Scientist: A lysine sits on a helical face of this target, the DUF465 domain-containing protein from Pseudomonas, with two aspartates of an antibody Fv reaching toward it.

The target sequence is: MPVPHDLYQDLKRSKEEVQQKRTKDPLLDSLLNKYSQADAEVVKAEEAKSSDDTVTKLKAKRLEVKDKIVKQLGSSS

The starting Fv is: VH: EVQLVQSGAEVKKPGESLKISCKGSGYTFAYYYIGWVRQMPGKGLEWMGIILPYDSDIRYSPSFQGQVTISADKSITTAYLQWSSLKASDTAMYYCARMTPHIGFDYWGQGTLVTVSS VL: DIVMTQTPLSSPVTLGQPASISCRSSQSVLNIDGNNGLSWLQQRPGQPPRLLIYDASKRASGVPDRFSGSGAGTDFTLKISRVEAEDVGVYYCMQHYDFHGTFGGGTKVEIK

Backbone model:
């Protein structure tokens, strides 16, 4: 059964820290929303038992967004 | 101060191409979505699509997918809306607006009137 | 697609009296971060739209406090407590849930 991926565990940061940072960083805010959308697409495709190729492409998109979030958080301000 | 300044009014014939522009200033252009909104004469607002210039993430309304092209050039802080072949039904006012997921459209351009007639 | 149903189509109002505009979405517009992806716009005659209310109830900068928004989930209301001549125009609700927007059909507010 598909489950949502735990972004904050992957980032090694608390949800509270990230949520506070996004209020002052419009790009981080947009990227976090994109991640949530990408994760929902993966979950939906797994629940629908989509082809392995489809699921793999969706997971790659999700990973690309996560990498951008990591980069934006590392820019610190 | 945040400003979105659009290119001037256009009078075109059916079948011609057109590219209109929206220049943003007073903020970090790449970090906000820019959206395009159509308003046909005497009608309401229609959401056409958005772009995030940071990574060129483009989202179209199903009604406009394949009908127009949205693009942006970060180096001159400008977003574009483009038709390859105009129709008379494209006659409308076109607005650009800045968008974030939290707020929606917070700043609007002045509009570009496009008139397409024989 | 999320359908936004806006009522009434026209709201003629006596100067100084309240106006109330309703907007209903076909599904919840609550974003993952806990905000409603619902805003209200004003378009005065001959002008571009202007943001009035975001997150269902928060006034944008420079918007008079006679404008207020309320609601959650699928039912939302814009109120003008005392309509002034400058409030004449068309009001739109807009959802921007999930990076895909739709507008309500608009409500014309006019002085009768």
């Amino acid at each position: 059964m598909p489950v949502p991926h735990d972004l904050y565990q992957d980032l090694k940061r608390s949800k509270e820290e990230v949520q506070q940072k996004r209020t002052k960083d419009p790009l981080l805010d947009s990227l976090l929303n994109k991640y949530s959308q990408a994760d929902a697409e993966v979950v939906k495709a797994e629940e629908a038992k989509s082809s392995d190729d489809t699921v793999t492409k969706l997971k790659a998109k999700r990973l690309e967004v996560k990498d951008k979030i990591v980069k934006q958080l590392g820019s610190s301000s | 101060e945040v400003q979105l300044v659009q290119s001037g009014a256009e009078v075109k014939k059916p079948g011609e191409s057109l590219k209109i522009s929206c220049k943003g200033s007073g903020y970090t252009f790449a970090y906000y979505y820019i959206g395009w909104v159509r308003q046909m004469p005497g009608k309401g607002l229609e959401w056409m699509g958005i772009i995030l210039p940071y990574d060129s993430d483009i989202r179209y309304s199903p009604s406009f997918q394949g009908q127009v092209t949205i693009s942006a050039d970060k180096s001159i802080t400008t977003a574009y809306l483009q038709w390859s072949s105009l129709k008379a039904s494209d006659t409308a006012m076109y607005y650009c607006a800045r968008m974030t997921p939290h707020i929606g459209f917070d700043y609007w351009g002045q509009g570009t009137l496009v008139t397409v007639s024989s | 697609d999320i359908v936004m149903t806006q009522t009434p189509l026209s709201s003629p109002v006596t100067l100084g009296q309240p106006a109330s505009i309703s907007c209903r979405s076909s599904q919840s517009v609550l974003n993952i971060d806990g905000n409603n992806g619902l805003s209200w716009l004003q378009q005065r005659p001959g002008q571009p739209p202007r943001l009035l209310i975001y997150d269902a109830s928060k006034r944008a900068s420079g918007v008079p406090d006679r404008f207020s928004g309320s609601g959650a989930g699928t039912d939302f209301t814009l109120k003008i407590s005392r309509v002034e001549a400058e409030d004449v125009g068309v009001y739109y609700c807009m959802q921007h849930y999930d990076f895909h927007g739709t507008f309500g059909g608009g409500t014309k507010v006019e002085i009768k």

What surrounds that lysine?

Colleague: It is target Lys34, salt-bridged to Asp55 and Asp57 of the heavy chain, HC. Phe99 of the light chain, LC, rests against it and target Asn33, while HC tyrosines cover target Pro26 and Leu27. Numbering runs sequentially along each chain. All structures and binding outcomes here are computed, not measured in a laboratory.

Scientist: What happens with HC D57A and LC I32L/F99Y?

Colleague: That variant comes out behind the start in the prediction. Alanine cannot keep HC Asp57's salt bridge to target Lys34, and the mutations also alter LC Phe99 beside it and LC Ile32, which grazes target Ser36. The variant has no reliable pose, so the cause stays uncertain.

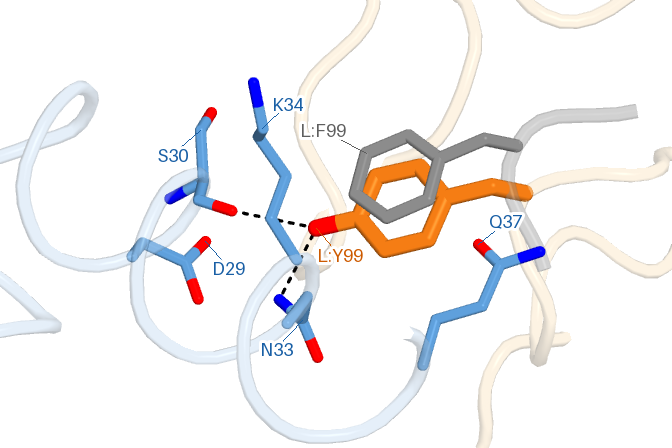
LC F99Y near target Asn33 and Lys34, with the old side chain gray, the new one orange and target residues blue. Only one of the repeated predictions is pictured each time, with dashes for its possible hydrogen bonds; the discussion ignores those that don't recur across predictions.

Scientist: And HC Y31D/H102Y, again from the start?

Colleague: It comes out ahead and becomes the best design so far. HC His102 only brushes target Asp29, whereas tyrosine packs against target Thr23 and hydrogen-bonds to Asp29 through its backbone. HC Asp31 keeps target Leu27 but gives up Pro26. The larger ring's reach may be what helps, though the mutations are not separated.

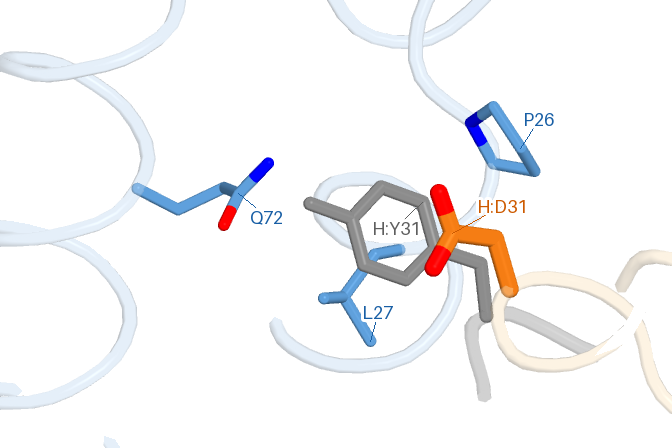
HC Y31D beside target Pro26 and Leu27.

Scientist: Keeping those, what about HC Y32L with LC D98Q/F99T?

Colleague: The prediction puts it far behind. It removes the HC Tyr32 ring from target Pro26 and the LC Phe99 ring from target Asn33 and Lys34, while LC Asp98 has only a faint contact with target Gln37 to lose. Lost aromatic packing is plausible, but there is no dependable pose to check.

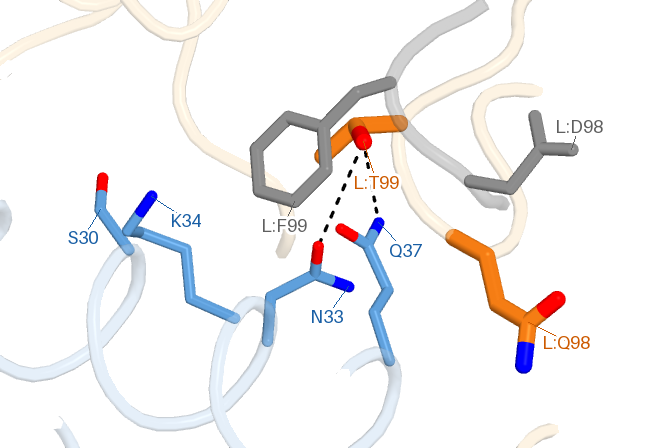
LC D98Q/F99T near target Asn33, Lys34 and Gln37.

Scientist: How does HC Y33L/Y54G fare?

Colleague: It falls behind the best design so far. HC Tyr54 lies against target Leu27 and HC Tyr33 skims target Ser30 and Lys34, but neither replacement holds a steady contact. The pose shifts and the salt bridges to Lys34 disappear, suggesting that one or both rings help seat the HC.

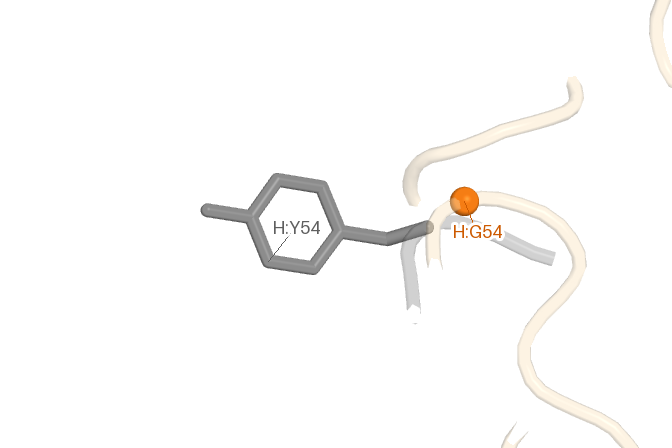
HC Y54G, with the old binder laid onto the new pose and no target residue close enough to draw.

Scientist: What about HC D31K with LC D33L/D98N?

Colleague: This one comes out ahead, and all three mutations carry forward. LC Asp33 has polar partners in target Tyr8, Gln19 and Arg22. Leucine instead packs against target Leu32 and Ser36, with a backbone hydrogen bond to Tyr8, so nonpolar packing may repay the lost salt bridge to Arg22. HC Lys31 reaches target Pro26 as well as Leu27, and LC Asn98 sits more closely against target Gln37.

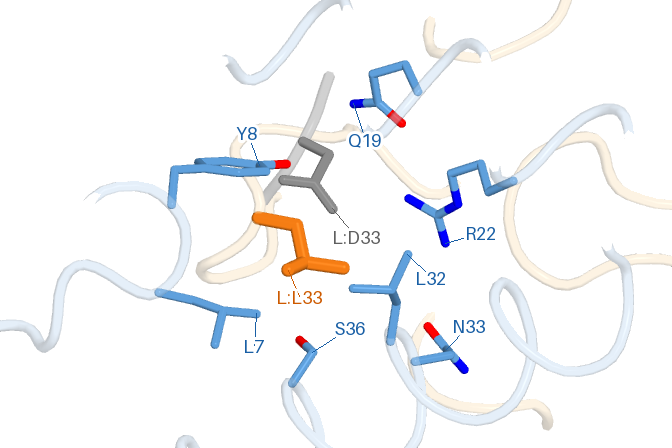
LC D33L among target Tyr8, Arg22, Leu32 and Ser36.

Scientist: And HC T100M with LC N98H?

Colleague: It moves ahead in the prediction, becoming the best design so far. HC Thr100's hydrogen bond to target Asp29 gives way to a flexible methionine lying across target Thr23, Pro26 and Asp29. LC His98 keeps the packing against target Gln37, extends it to Ser36, and hydrogen-bonds to the backbone of both and to the serine's side chain. Either mutation could supply the gain.

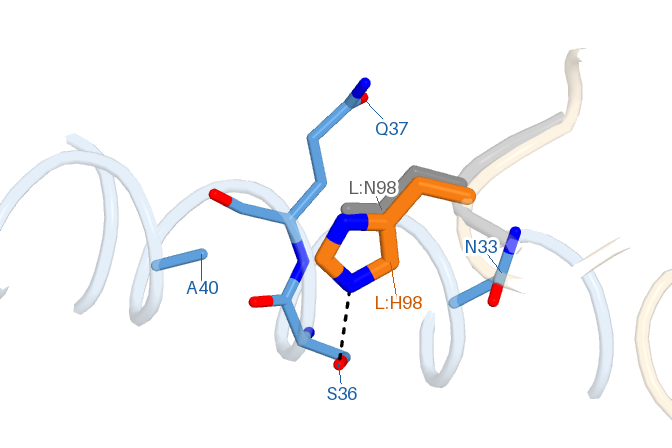
LC N98H beside target Ser36 and Gln37.

Scientist: What does HC M100T/P101F do?

Colleague: It comes out behind. Threonine hardly reaches the surface methionine covers. Phenylalanine keeps proline's contact with target Asn33 but trades packing against target Asp29 for a backbone hydrogen bond. LC His98 also loses hydrogen bonds, so the disturbance seems to spread between loops.

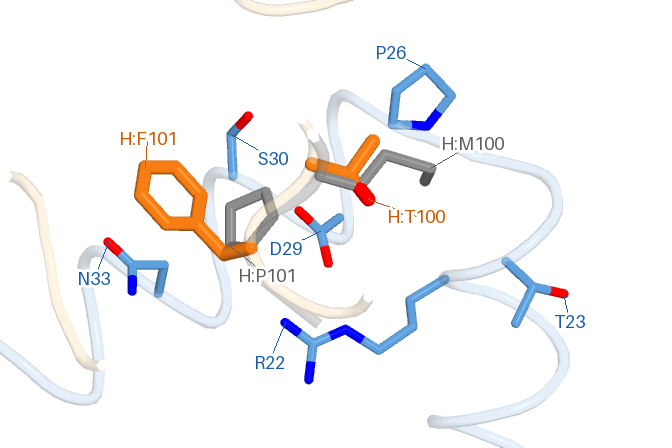
HC M100T/P101F near target Thr23, Pro26, Asp29 and Asn33.

Scientist: How about HC P101D/Y102E?

Colleague: That also lands behind. HC Asp101 gains a salt bridge to target Arg22 and a hydrogen bond to target Asn33, but both new carboxylates sit close to target Asp29. Repulsion, along with losing the tyrosine's packing against target Gln19 and Thr23, probably outweighs the gains.

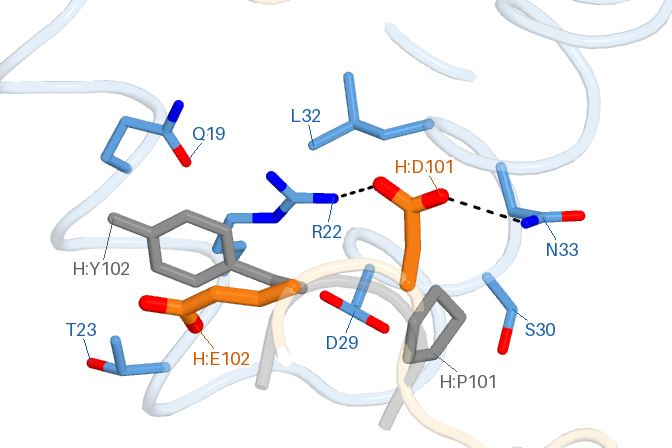
HC P101D/Y102E around target Arg22, Asp29 and Asn33.

Scientist: And HC K31H with LC F99Y?

Colleague: The prediction has it about level, so neither is kept. HC Lys31 now contacts only target Leu27, and histidine adds Pro26. LC Tyr99 hydrogen-bonds to target Asn33 and still packs against it and Gln37, but leaves Lys34. The added hydroxyl appears tolerable in this setting.

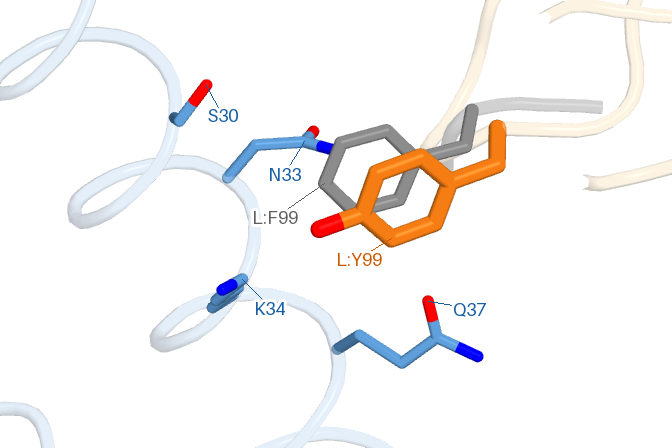
LC F99Y beside target Asn33, Lys34 and Gln37.

Scientist: What comes of HC P101Y with LC H98E?

Colleague: It comes out behind. Like phenylalanine, HC Tyr101 meets target Asn33 without proline's packing against Asp29. LC Glu98 stays against target Ser36 and hydrogen-bonds through its own backbone, but histidine's side-chain bonds are gone. LC Phe99 also slips off target Asn33 and Lys34, which may add to the cost.

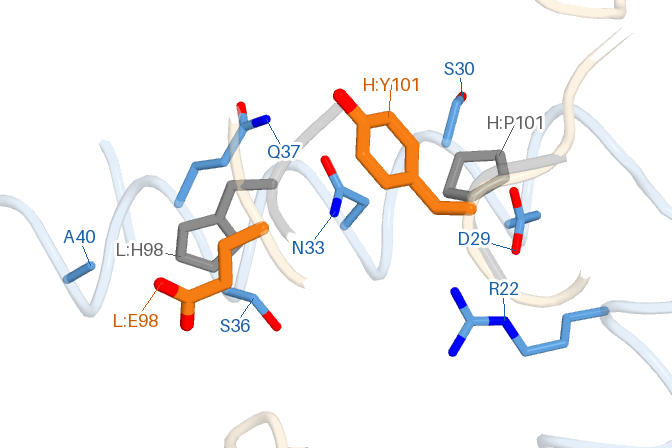
HC P101Y and LC H98E near target Asp29, Asn33, Ser36 and Gln37.

Scientist: Where does HC M100Y with LC I32S land?

Colleague: Behind the best design so far. HC Tyr100 covers the same residues as methionine and adds a hydrogen bond to the backbone of target Thr23. LC Ile32, however, packs against target Tyr35, Ser36 and Asp39, and the small serine makes only glancing contacts. That loss looks the likelier cause, though the tyrosine could contribute.

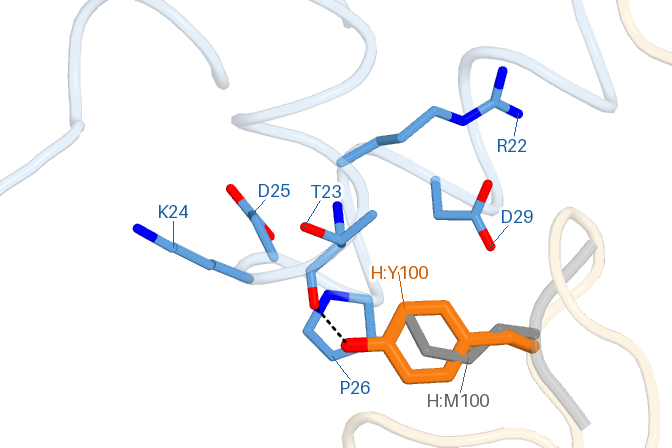
HC M100Y beside target Thr23, Pro26 and Asp29.

Scientist: What about LC I32R/L33M?

Colleague: It trails in the prediction. LC Arg32 meets target Pro2 instead of isoleucine's patch, and LC Met33 meets target Gln19 instead of leucine's partners, target Leu7, Tyr8 and Leu32. The pose shifts, costing HC Met100 and Pro101 contacts too. The longer side chains may fit this surface less well than compact, branched ones.

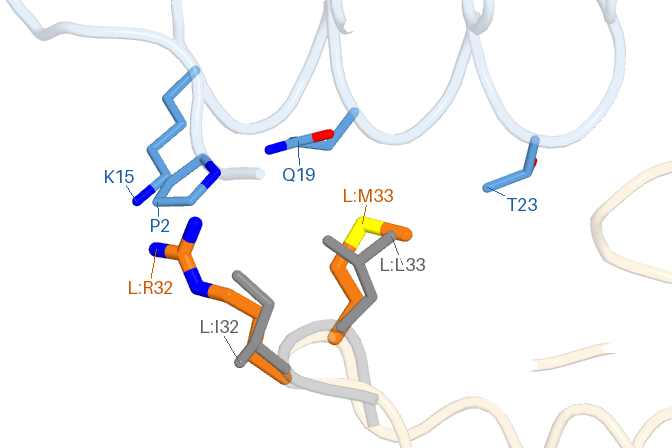
LC I32R/L33M near target Pro2 and Gln19, with the old binder laid onto the new pose.

Scientist: And HC Y33D with LC N35F/Y97N?

Colleague: That variant comes out far behind. LC Asn35 hydrogen-bonds to target Gln19 and Arg22, while phenylalanine, with no polar group on its ring, merely leans on Arg22. The light touches of HC Tyr33 on target Ser30 and Lys34 and of LC Tyr97 on target Asn33 vanish, and LC His98 loses hydrogen bonds. The damage may well be shared.

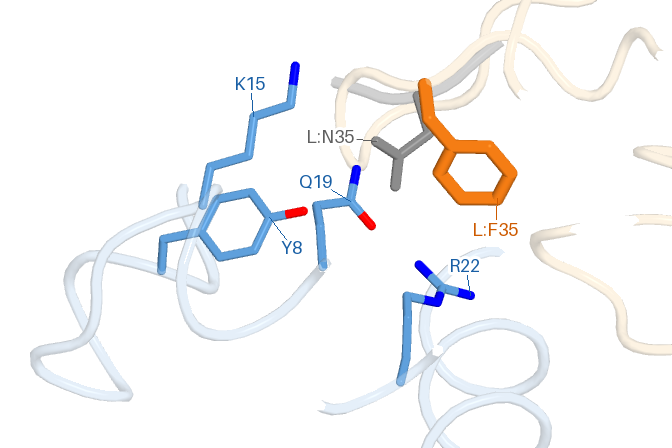
LC N35F near target Gln19 and Arg22.

Scientist: How does HC Y102S/I103P do?

Colleague: The prediction places it far behind. Serine keeps the backbone hydrogen bond to target Asp29 and adds one from its hydroxyl, but cannot span target Gln19, Arg22 and Thr23 as tyrosine does. HC Ile103 has only a slight contact with Thr23 to lose, though proline could also reshape the loop.

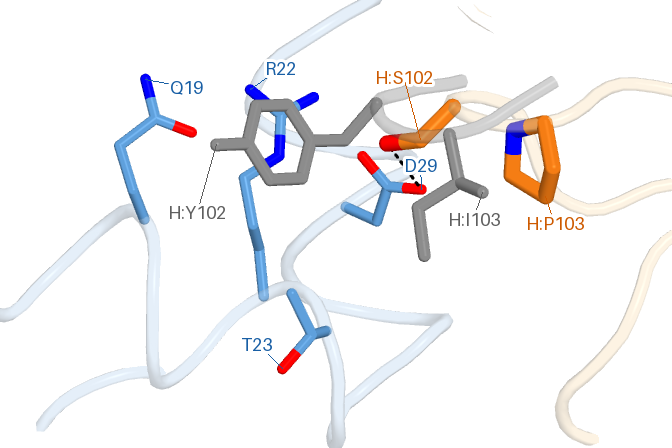
HC Y102S/I103P beside target Gln19, Arg22, Thr23 and Asp29.

Scientist: And LC L33I/G34Q?

Colleague: It comes out roughly even and is not kept. LC Ile33 retains the backbone hydrogen bond to target Tyr8 and the packing against target Leu32, though not against Leu7 or Tyr8. LC Gln34 keeps glycine's backbone bond to target Lys15 and adds packing there, while LC Asn35 loses its bond to target Gln19. Gains and losses seem to cancel.

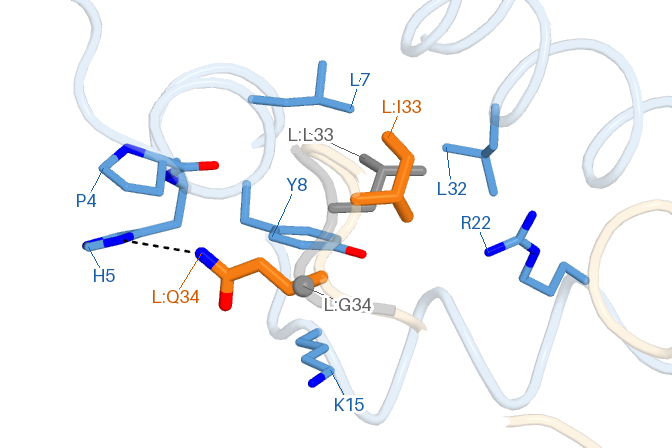
LC L33I/G34Q near target Tyr8, Lys15 and Leu32.

Scientist: Which design is best overall?

Colleague: The one carrying HC Y31K/T100M/H102Y and LC D33L/D98H. It comes out far ahead of the start in the prediction, with moderate confidence in its modelled interface.

Its sequence is: VH: EVQLVQSGAEVKKPGESLKISCKGSGYTFAKYYIGWVRQMPGKGLEWMGIILPYDSDIRYSPSFQGQVTISADKSITTAYLQWSSLKASDTAMYYCARMMPYIGFDYWGQGTLVTVSS VL: DIVMTQTPLSSPVTLGQPASISCRSSQSVLNILGNNGLSWLQQRPGQPPRLLIYDASKRASGVPDRFSGSGAGTDFTLKISRVEAEDVGVYYCMQHYHFHGTFGGGTKVEIK

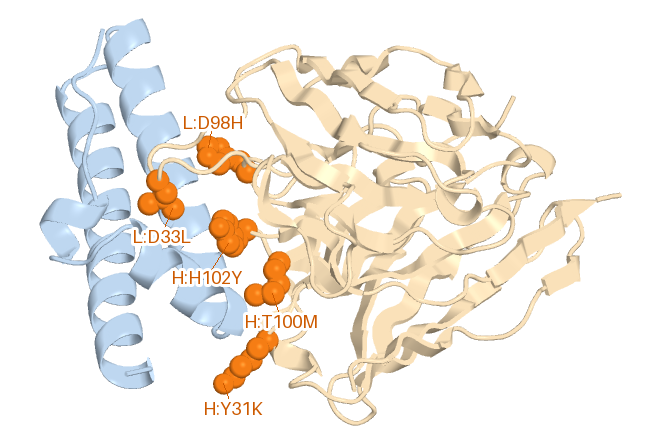
The whole final complex, with the target pale blue, the binder pale orange and side chains that differ from the start as orange spheres.

Scientist: So what does this target want from a binder?

Colleague: The mutations come in groups, so single positions are inferences. On the HC, the predictions favor broad, uncharged packing around target Thr23, Pro26 and Asp29: a long side chain such as methionine at 100, proline at 101 and a large aromatic at 102, with HC Tyr32 over Pro26.

On the LC, they favor branched nonpolar residues at 32 and 33, facing target Tyr35 and Leu32 respectively, and a hydrogen-bonding amide at 35 for target Gln19 and Arg22. Histidine at LC 98 suits target Ser36 and Gln37, and an aromatic at LC 99 suits target Asn33.

They disfavor acids crowded beside target Asp29, bulky rings at HC 101, and stripping aromatics from the interface. A new hydrogen bond or salt bridge is not expected to strengthen binding reliably when the surrounding packing is lost.